User: A phenylalanine on a strand of my target sits within reach of several nanobody side chains. The target is a uracil-DNA glycosylase-like domain-containing protein from Campylobacter.

Target sequence: MIRSLYYLKAMGFNFVDTHTNHFEQVQNFQELKQLVSSCTLCQFSKTRKFSLMEPKIKNAKLLILDVFGQKSENESGILLNSKKGEKLKHYIYQILGLCDEDFYFSYLFKCFCNGKFDDFSLQSCLPFFWNELKLIQPAFLLCLGEYTFKSLGFKDYHILKGEVFAYKNFFIMPSYDLDFIEKNPSYEKNFIQDLKKIKGFL

Starting nanobody: QVQLVESGGGLVQPGGSLRLSCVASGFTFSNYLMNWFRQAPGKEREFVAGVWVGLNRTYYADSVKGRFTVSRDDAKNTVYLQMNSLKPEDTGVYYCKRQDVGRLEILWGQGTQVTVSS

Structure prediction before any mutation:
Amino acid sequence: MIRSLYYLKAMGFNFVDTHTNHFEQVQNFQELKQLVSSCTLCQFSKTRKFSLMEPKIKNAKLLILDVFGQKSENESGILLNSKKGEKLKHYIYQILGLCDEDFYFSYLFKCFCNGKFDDFSLQSCLPFFWNELKLIQPAFLLCLGEYTFKSLGFKDYHILKGEVFAYKNFFIMPSYDLDFIEKNPSYEKNFIQDLKKIKGFL
Amino acid sequence: QVQLVESGGGLVQPGGSLRLSCVASGFTFSNYLMNWFRQAPGKEREFVAGVWVGLNRTYYADSVKGRFTVSRDDAKNTVYLQMNSLKPEDTGVYYCKRQDVGRLEILWGQGTQVTVSS
Repeated sequence: MIRSLYYLKAMGFNFVDTHTNHFEQVQNFQELKQLVSSCTLCQFSKTRKFSLMEPKIKNAKLLILDVFGQKSENESGILLNSKKGEKLKHYIYQILGLCDEDFYFSYLFKCFCNGKFDDFSLQSCLPFFWNELKLIQPAFLLCLGEYTFKSLGFKDYHILKGEVFAYKNFFIMPSYDLDFIEKNPSYEKNFIQDLKKIKGFL
Repeated sequence: QVQLVESGGGLVQPGGSLRLSCVASGFTFSNYLMNWFRQAPGKEREFVAGVWVGLNRTYYADSVKGRFTVSRDDAKNTVYLQMNSLKPEDTGVYYCKRQDVGRLEILWGQGTQVTVSS
């Protein structure tokens, strides 16, 4: 039998939270929620109606990360209160057999940006996610789409998509974003297969 | 050069047992993830079982839980998959996959064939 050896180099960043020292004083979820709700670090704080964050801490093994909230979520203040959000919940309920308390949902951008974001806004808001991750301590992080994965400092999304790998003390898998699935329905099967991989790691 | 070599596959009747080995060379056994995957003809690779050494935790797909066990021998740089109560659905090529935690370097072995048939 011919042996073959594959090297797949991907960069793990040790630098992802080096600039979050002013947020290292966060002791609990209630404090983090207050900091997010009162944040004025970027331009979107001036135009948001509500900050977009889970209302309460959860003992959740799964953390799901997407990029930014929908207009309906900004108007209601309720996470996943949108067509996209209801579709995501349907996948999580049907494929993983989880309920709302079994997963924590996060957006990279806590303020509604109408899809118009930049690197400054990302760097200003990203520390809130790192604090969510620290407080929730999930077993598994699902990154929806390339932007979430790259924003955490990882490279090679197209090679790593659908792959479960360990980072620090939790698993990560980059997968499809739901807008891509909506525009390309034939890939729904691939997304469902990715979701099924999660259950063995919880 | 770093390598993963699987062995221990073969033909077995339903209800039988096999033990697969994955031997690593060119690595240190510190904090790593070692996973077993399998691939049936015409299907995608699927996760079977694994161990995260740094956390001392094992993980199993629902389809194999209770029948398969992951173990290791650090002195031999080897991870094992003990497969009991084998079913025809377990037929496929079994691959080991290693990842050093803290780096996103992924290494696959060549695979070993497991055939469960009467």

What does the site look like?

Advisor: That residue is Phe171, touched by the nanobody's Leu33, Trp52 and Tyr59. Nearby, a strand carrying Phe165, Ala166 and Tyr167 leads into a loop at Lys168 and Asn169, while Lys199, Gly200 and Phe201 form a helical patch. Numbering is sequential rather than by an antibody scheme, so every residue above 118 is the target's, and all others named here are the nanobody's. Structures and effects on binding alike come from computer modelling, with nothing measured.

User: What happens with glutamine 99 to leucine and leucine 104 to isoleucine, both in CDR3?

Advisor: The modelled interface deteriorates sharply, and the variant has no reliable placement. Gln99 lies against Phe165 and Ala166 and hydrogen-bonds to the Ala166 backbone, while Leu104 touches Phe154 and Phe165. A leucine side chain cannot make that bond, which may matter, but the two effects cannot be separated.

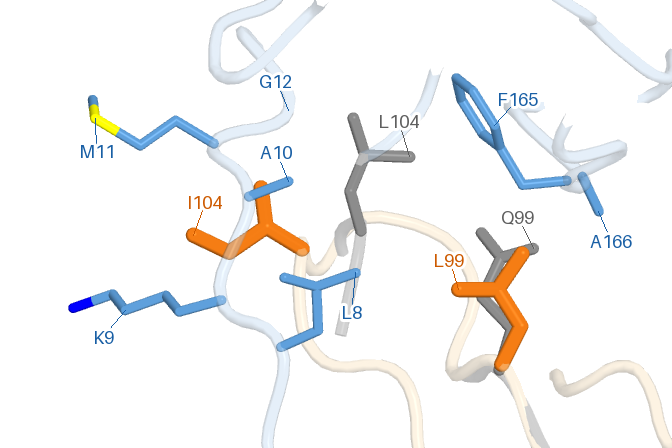
Glutamine 99 to leucine and leucine 104 to isoleucine, overlaid on the earlier pose near Phe165 and Ala166, with old side chains gray, new ones orange and target residues blue. In every panel, a dashed line is a polar contact in that particular model; the text counts only contacts that most of the models share.

User: And leucine 33 to valine, in CDR1?

Advisor: The modelled interface improves greatly, making this variant the current lead. Leu33 touches Ala166 and Phe171, whereas Val33 touches only Phe171. The pose shifts, and Leu104 leaves Phe154. Lost contacts do not explain a gain, though a shorter side chain may let the nanobody settle more comfortably.

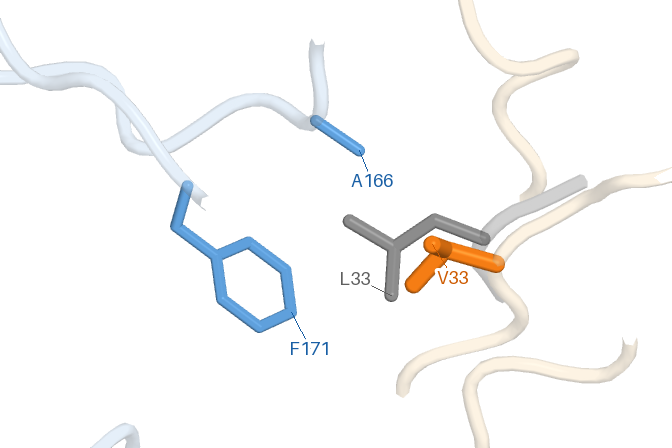
Leucine 33 to valine, beside Ala166 and Phe171.

User: With Val33 in place, what about tryptophan 52 to leucine, in CDR2?

Advisor: This brings a large deterioration in the modelled interface, with no dependable pose. Trp52 spreads across Ala166, Lys168, Asn169, Phe170 and Phe171, and leucine is probably too small to cover that surface.

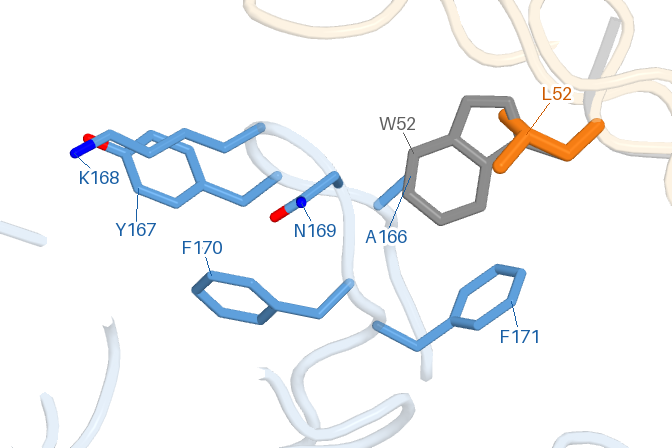
Tryptophan 52 to leucine, overlaid on the earlier pose beside Ala166 through Phe171.

User: How does asparagine 31 to tyrosine fare, in CDR1?

Advisor: The modelled interface deteriorates badly, and the docking becomes uncertain. Asn31 only grazes Lys168, so its contacts do not account for the result. A bulky ring might crowd this edge or disturb CDR1.

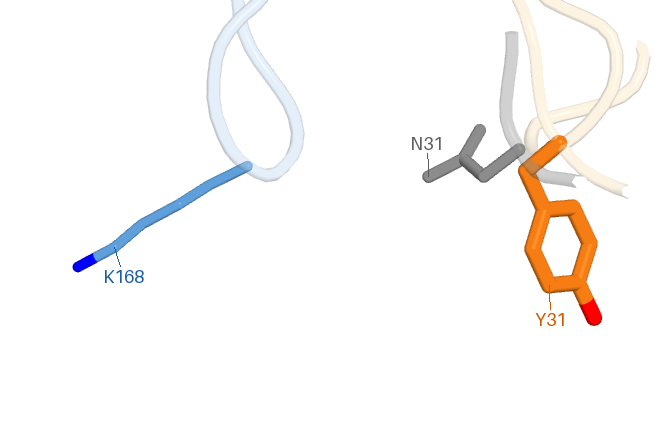
Asparagine 31 to tyrosine, overlaid on the earlier pose near Lys168.

User: What about glutamine 99 to tyrosine?

Advisor: The modelled interface deteriorates steeply, leaving no trustworthy pose. Tyrosine can form hydrogen bonds, but its long, rigid ring is unlikely to reproduce the way glutamine fits against Phe165 and bonds to the Ala166 backbone.

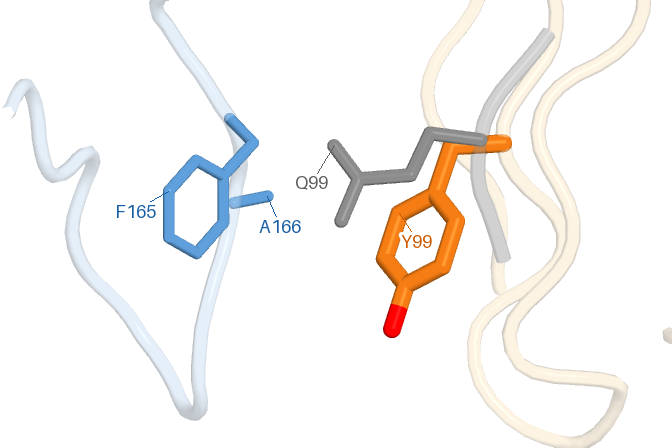
Glutamine 99 to tyrosine, overlaid on the earlier pose beside Phe165 and Ala166.

User: Suppose we change tyrosine 59 to isoleucine, in CDR2.

Advisor: A large deterioration of the modelled interface follows, and the nanobody cannot be placed with confidence. Tyr59 rests against Phe171 and Phe201. Isoleucine is hydrophobic, but its short, branched shape may fit those rings poorly.

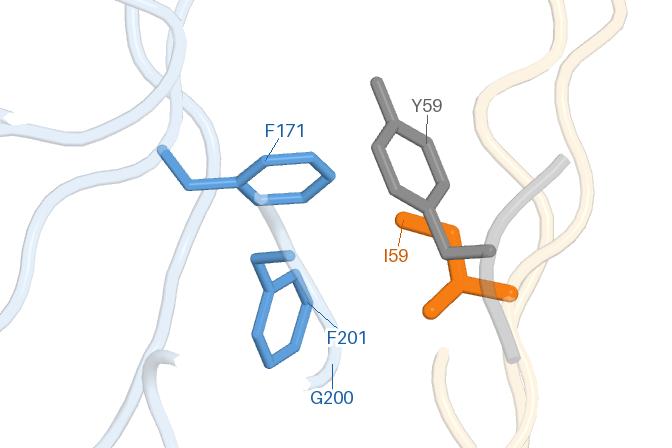
Tyrosine 59 to isoleucine, near Phe171, Gly200 and Phe201.

User: What does tryptophan 52 to phenylalanine do?

Advisor: The modelled interface deteriorates severely, with no settled pose. Together with the leucine result, this suggests that neither hydrophobicity nor aromaticity is enough. Covering Ala166 and the stretch from Lys168 to Phe171 seems to take tryptophan's broad double ring.

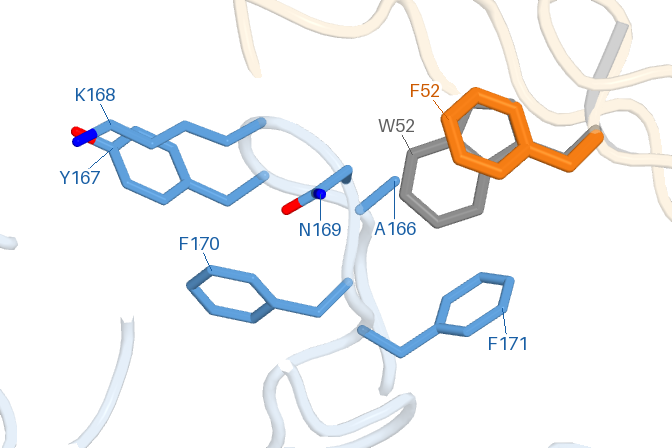
Tryptophan 52 to phenylalanine, overlaid on the earlier pose beside Ala166 through Phe171.

User: How about valine 33 to phenylalanine with leucine 55 to methionine, in CDR2?

Advisor: The modelled interface deteriorates, so the current lead stays. Phe33 keeps Phe171 and adds Ala166 and Phe201, Met55 touches Asn169 just as Leu55 does, and the pose shifts. Either mutation could be responsible, but touching more residues evidently does not guarantee a better fit.

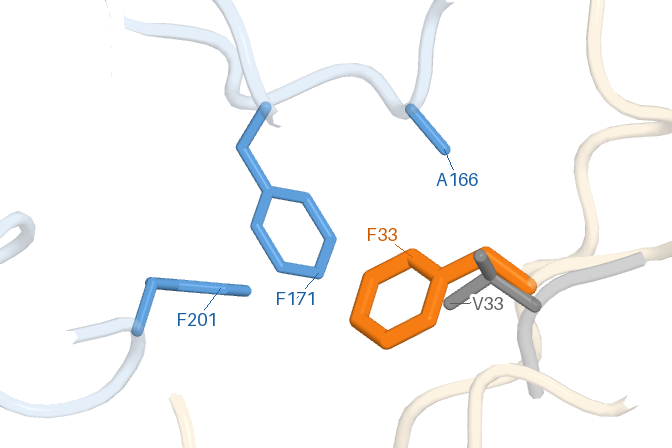
Valine 33 to phenylalanine, beside Ala166, Phe171 and Phe201.

User: And valine 33 to histidine?

Advisor: The modelled interface deteriorates heavily, and no clear pose emerges. Valine offers Phe171 a compact nonpolar surface. Histidine is larger and polar, and may be hard to bury there without hydrogen-bond partners.

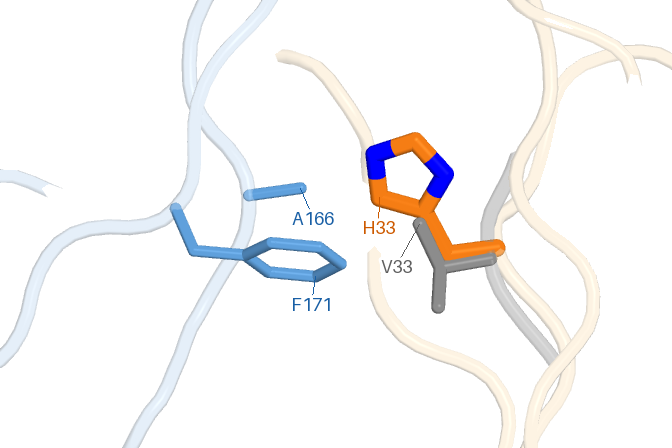
Valine 33 to histidine, overlaid on the earlier pose near Ala166 and Phe171.

User: What if valine 33 to phenylalanine comes with glycine 102 to tryptophan, in CDR3?

Advisor: The deterioration in the modelled interface is large, and the placement is unreliable. Val33's contact with Phe171 is at stake again, whereas Gly102 has no consistent target contact. Replacing glycine could restrict the loop's shape, though neither mutation is tested alone.

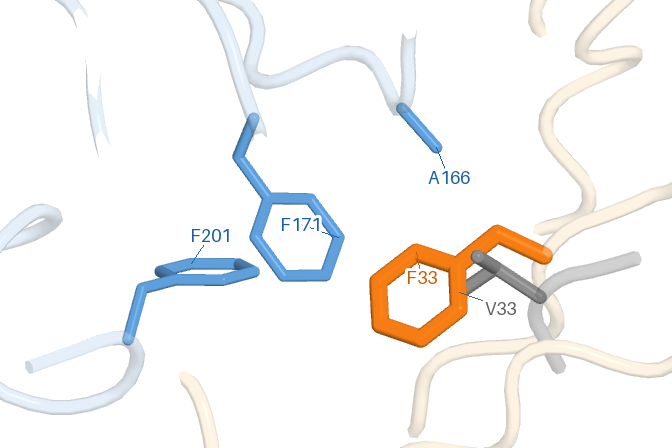
Valine 33 to phenylalanine, near Ala166, Phe171 and Phe201.

User: What comes of tryptophan 52 to arginine with leucine 104 to asparagine?

Advisor: The modelled interface deteriorates drastically, without a credible pose. Arginine puts a positive charge where Trp52 meets Lys168, and asparagine puts a polar group where Leu104 meets Phe165. Either could hurt, and the other substitutions at 52 suggest that losing tryptophan may suffice.

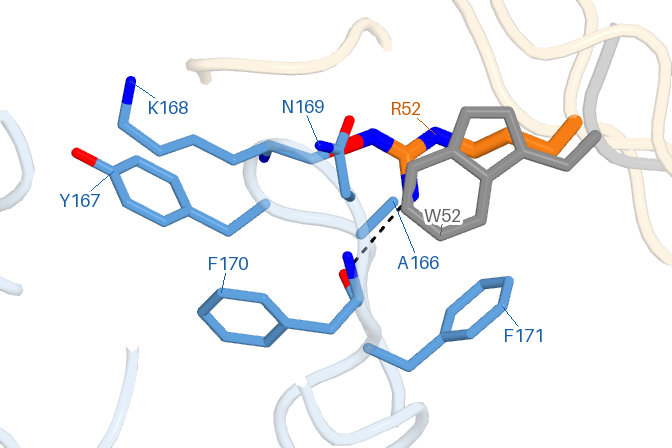
Tryptophan 52 to arginine, beside Ala166 through Phe171.

User: How does tyrosine 59 to leucine turn out?

Advisor: The modelled interface deteriorates greatly. Leu59 keeps Phe171 but loses Phe201. The pose also shifts, and Asp62 in the framework loses its contact and salt bridge with Lys199, so the damage may extend beyond the mutated position.

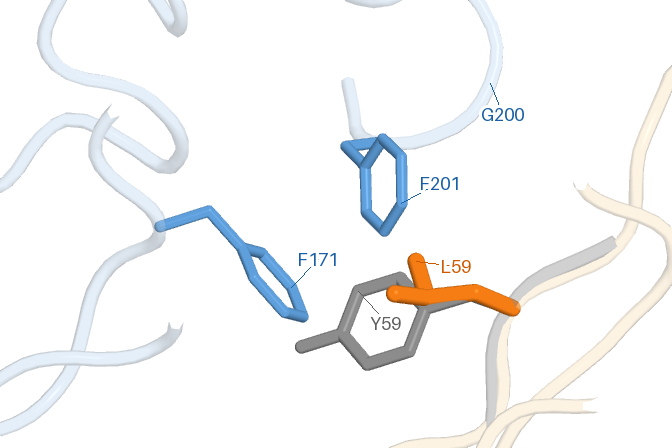
Tyrosine 59 to leucine, with the earlier nanobody overlaid on the new pose near Phe171, Gly200 and Phe201.

User: And tyrosine 59 to methionine?

Advisor: The modelled interface is essentially unchanged, and the current lead keeps Tyr59. Met59 also retains Phe171 and loses Phe201, so that loss alone cannot explain the leucine result. Here the Asp62 salt bridge survives. A flexible, unbranched chain may adapt where leucine and isoleucine cannot.

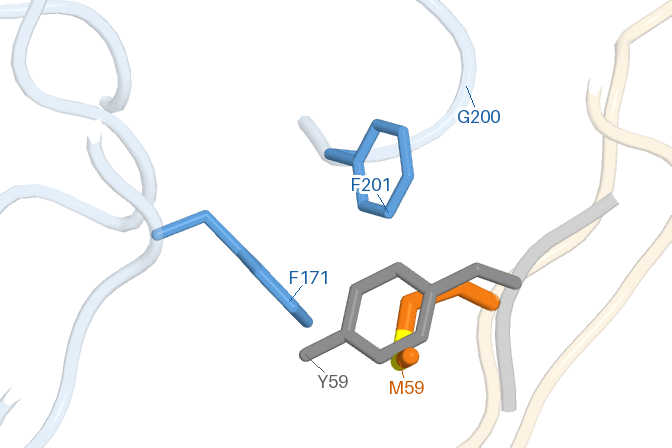
Tyrosine 59 to methionine, near Phe171, Gly200 and Phe201.

User: What about leucine 104 to methionine with isoleucine 106 to tryptophan, in CDR3?

Advisor: The modelled interface improves, and both mutations join the current lead. Met104 keeps Phe165 and reaches Phe154. Ile106 has no lasting target contact, but Trp106 lies against Leu160, Glu163 and Phe165. Covering more of this largely hydrophobic patch plausibly helps, although the credit belongs to the pair.

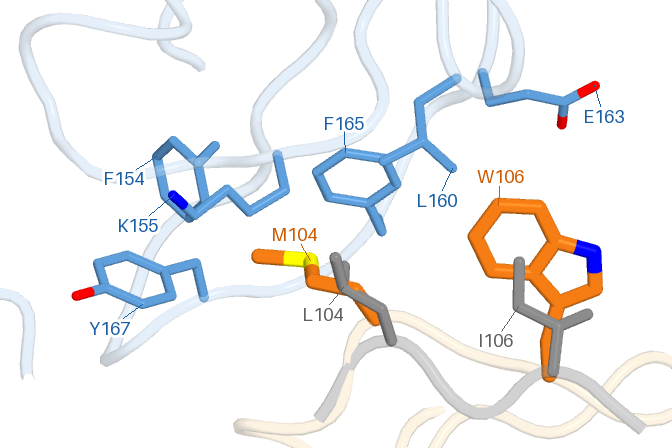
Leucine 104 to methionine and isoleucine 106 to tryptophan, near Phe154, Leu160, Glu163 and Phe165.

User: On that background, what does asparagine 35 to tyrosine do, in CDR1?

Advisor: It improves the modelled interface, and this variant becomes the current lead. Asn35 only brushes Phe201, whereas Tyr35 sits against both Phe171 and Phe201, probably filling space beside their rings. The pose shifts and Met104 leaves Phe154, so that contact appears dispensable.

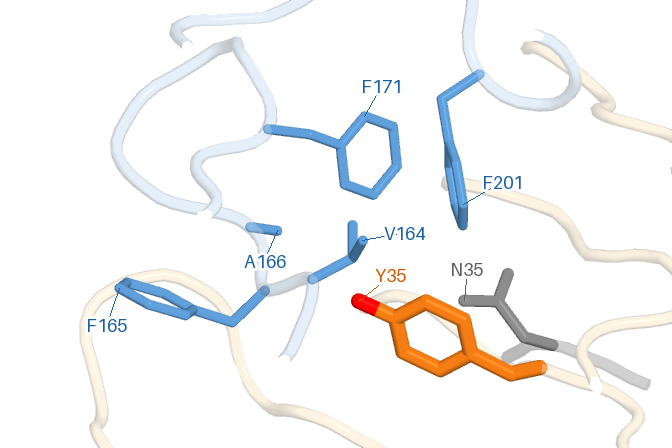
Asparagine 35 to tyrosine, near Phe171 and Phe201.

User: How about tyrosine 59 to phenylalanine with glutamine 99 to valine?

Advisor: The modelled interface deteriorates sharply, and the pose is in doubt. Phenylalanine retains a ring for Phe171 and Phe201, while valine cannot supply glutamine's hydrogen bond to Ala166. The earlier results at 99 make valine the likelier cause, but that remains an inference.

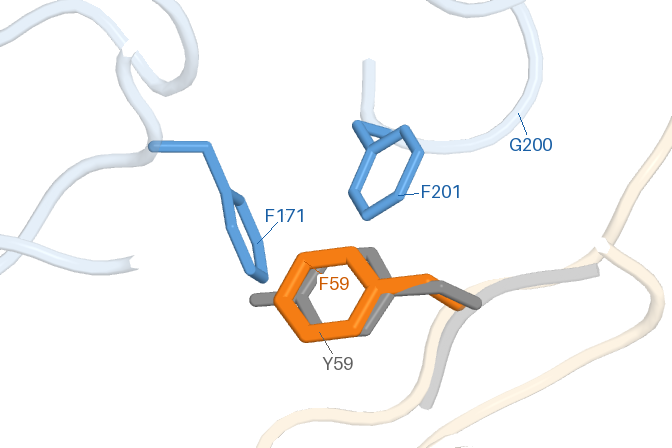
Tyrosine 59 to phenylalanine, near Phe171, Gly200 and Phe201.

User: What happens with valine 101 to phenylalanine, in CDR3?

Advisor: The modelled interface deteriorates, and the current lead stands. Val101 nestles against Ala166, Tyr167 and Lys168. Phe101 keeps Ala166 and Lys168 but loses Tyr167, suggesting that the ring cannot tuck in as closely.

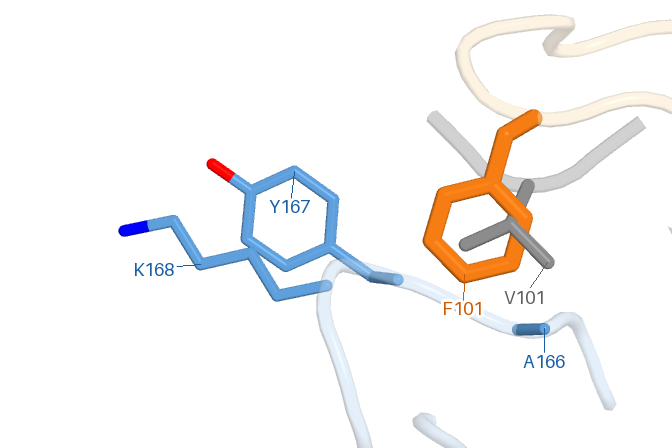
Valine 101 to phenylalanine, beside Ala166, Tyr167 and Lys168.

User: And valine 33 to proline with valine 101 to tyrosine?

Advisor: A severe deterioration of the modelled interface results, with no convincing pose. Proline could distort the backbone facing Phe171, and tyrosine brings another large ring to Ala166, Tyr167 and Lys168. Their contributions cannot be told apart.

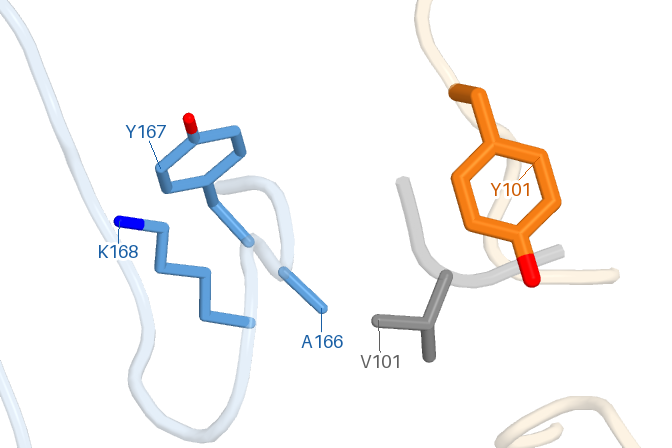
Valine 101 to tyrosine, overlaid on the earlier pose beside Ala166, Tyr167 and Lys168.

User: Which design is best overall?

Advisor: It is the one carrying leucine 33 to valine, asparagine 35 to tyrosine, leucine 104 to methionine and isoleucine 106 to tryptophan. Its modelled interface improves greatly on the start and is confidently predicted.

Final nanobody: QVQLVESGGGLVQPGGSLRLSCVASGFTFSNYVMYWFRQAPGKEREFVAGVWVGLNRTYYADSVKGRFTVSRDDAKNTVYLQMNSLKPEDTGVYYCKRQDVGRMEWLWGQGTQVTVSS

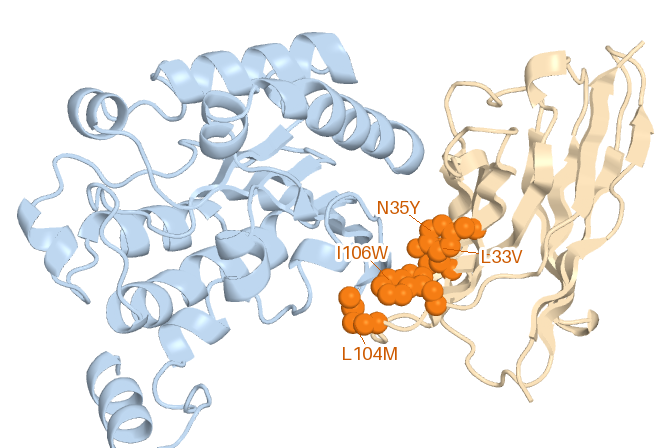
The whole final complex, with the target pale blue, the nanobody pale orange and side chains that differ from the start as orange spheres.

User: So what does this target want from a binder?

Advisor: The predictions favor close, mostly nonpolar packing around Phe171 and Phe201. That means a small valine at 33, tyrosine at 35, and tryptophan at 52 reaching across the Lys168 and Asn169 loop. Tyrosine suits 59, where methionine is also tolerated. At the helical patch, Phe47 covers Gly200 and Phe201, the Tyr60 backbone hydrogen-bonds to that of Gly200, and Asp62 forms a salt bridge with Lys199, though none of these nanobody positions is varied.

Along the Phe165 strand, the predictions favor glutamine at 99 for its bond to the Ala166 backbone, and a compact valine at 101. Met104 and Trp106 together cover Phe165, with Trp106 also reaching Leu160.

They argue against replacing Trp52 or Gln99, against leucine or isoleucine at 59, and against larger side chains at 31, 33 and 101. Added bulk appears to pay only where there is room for it against the target's hydrophobic residues.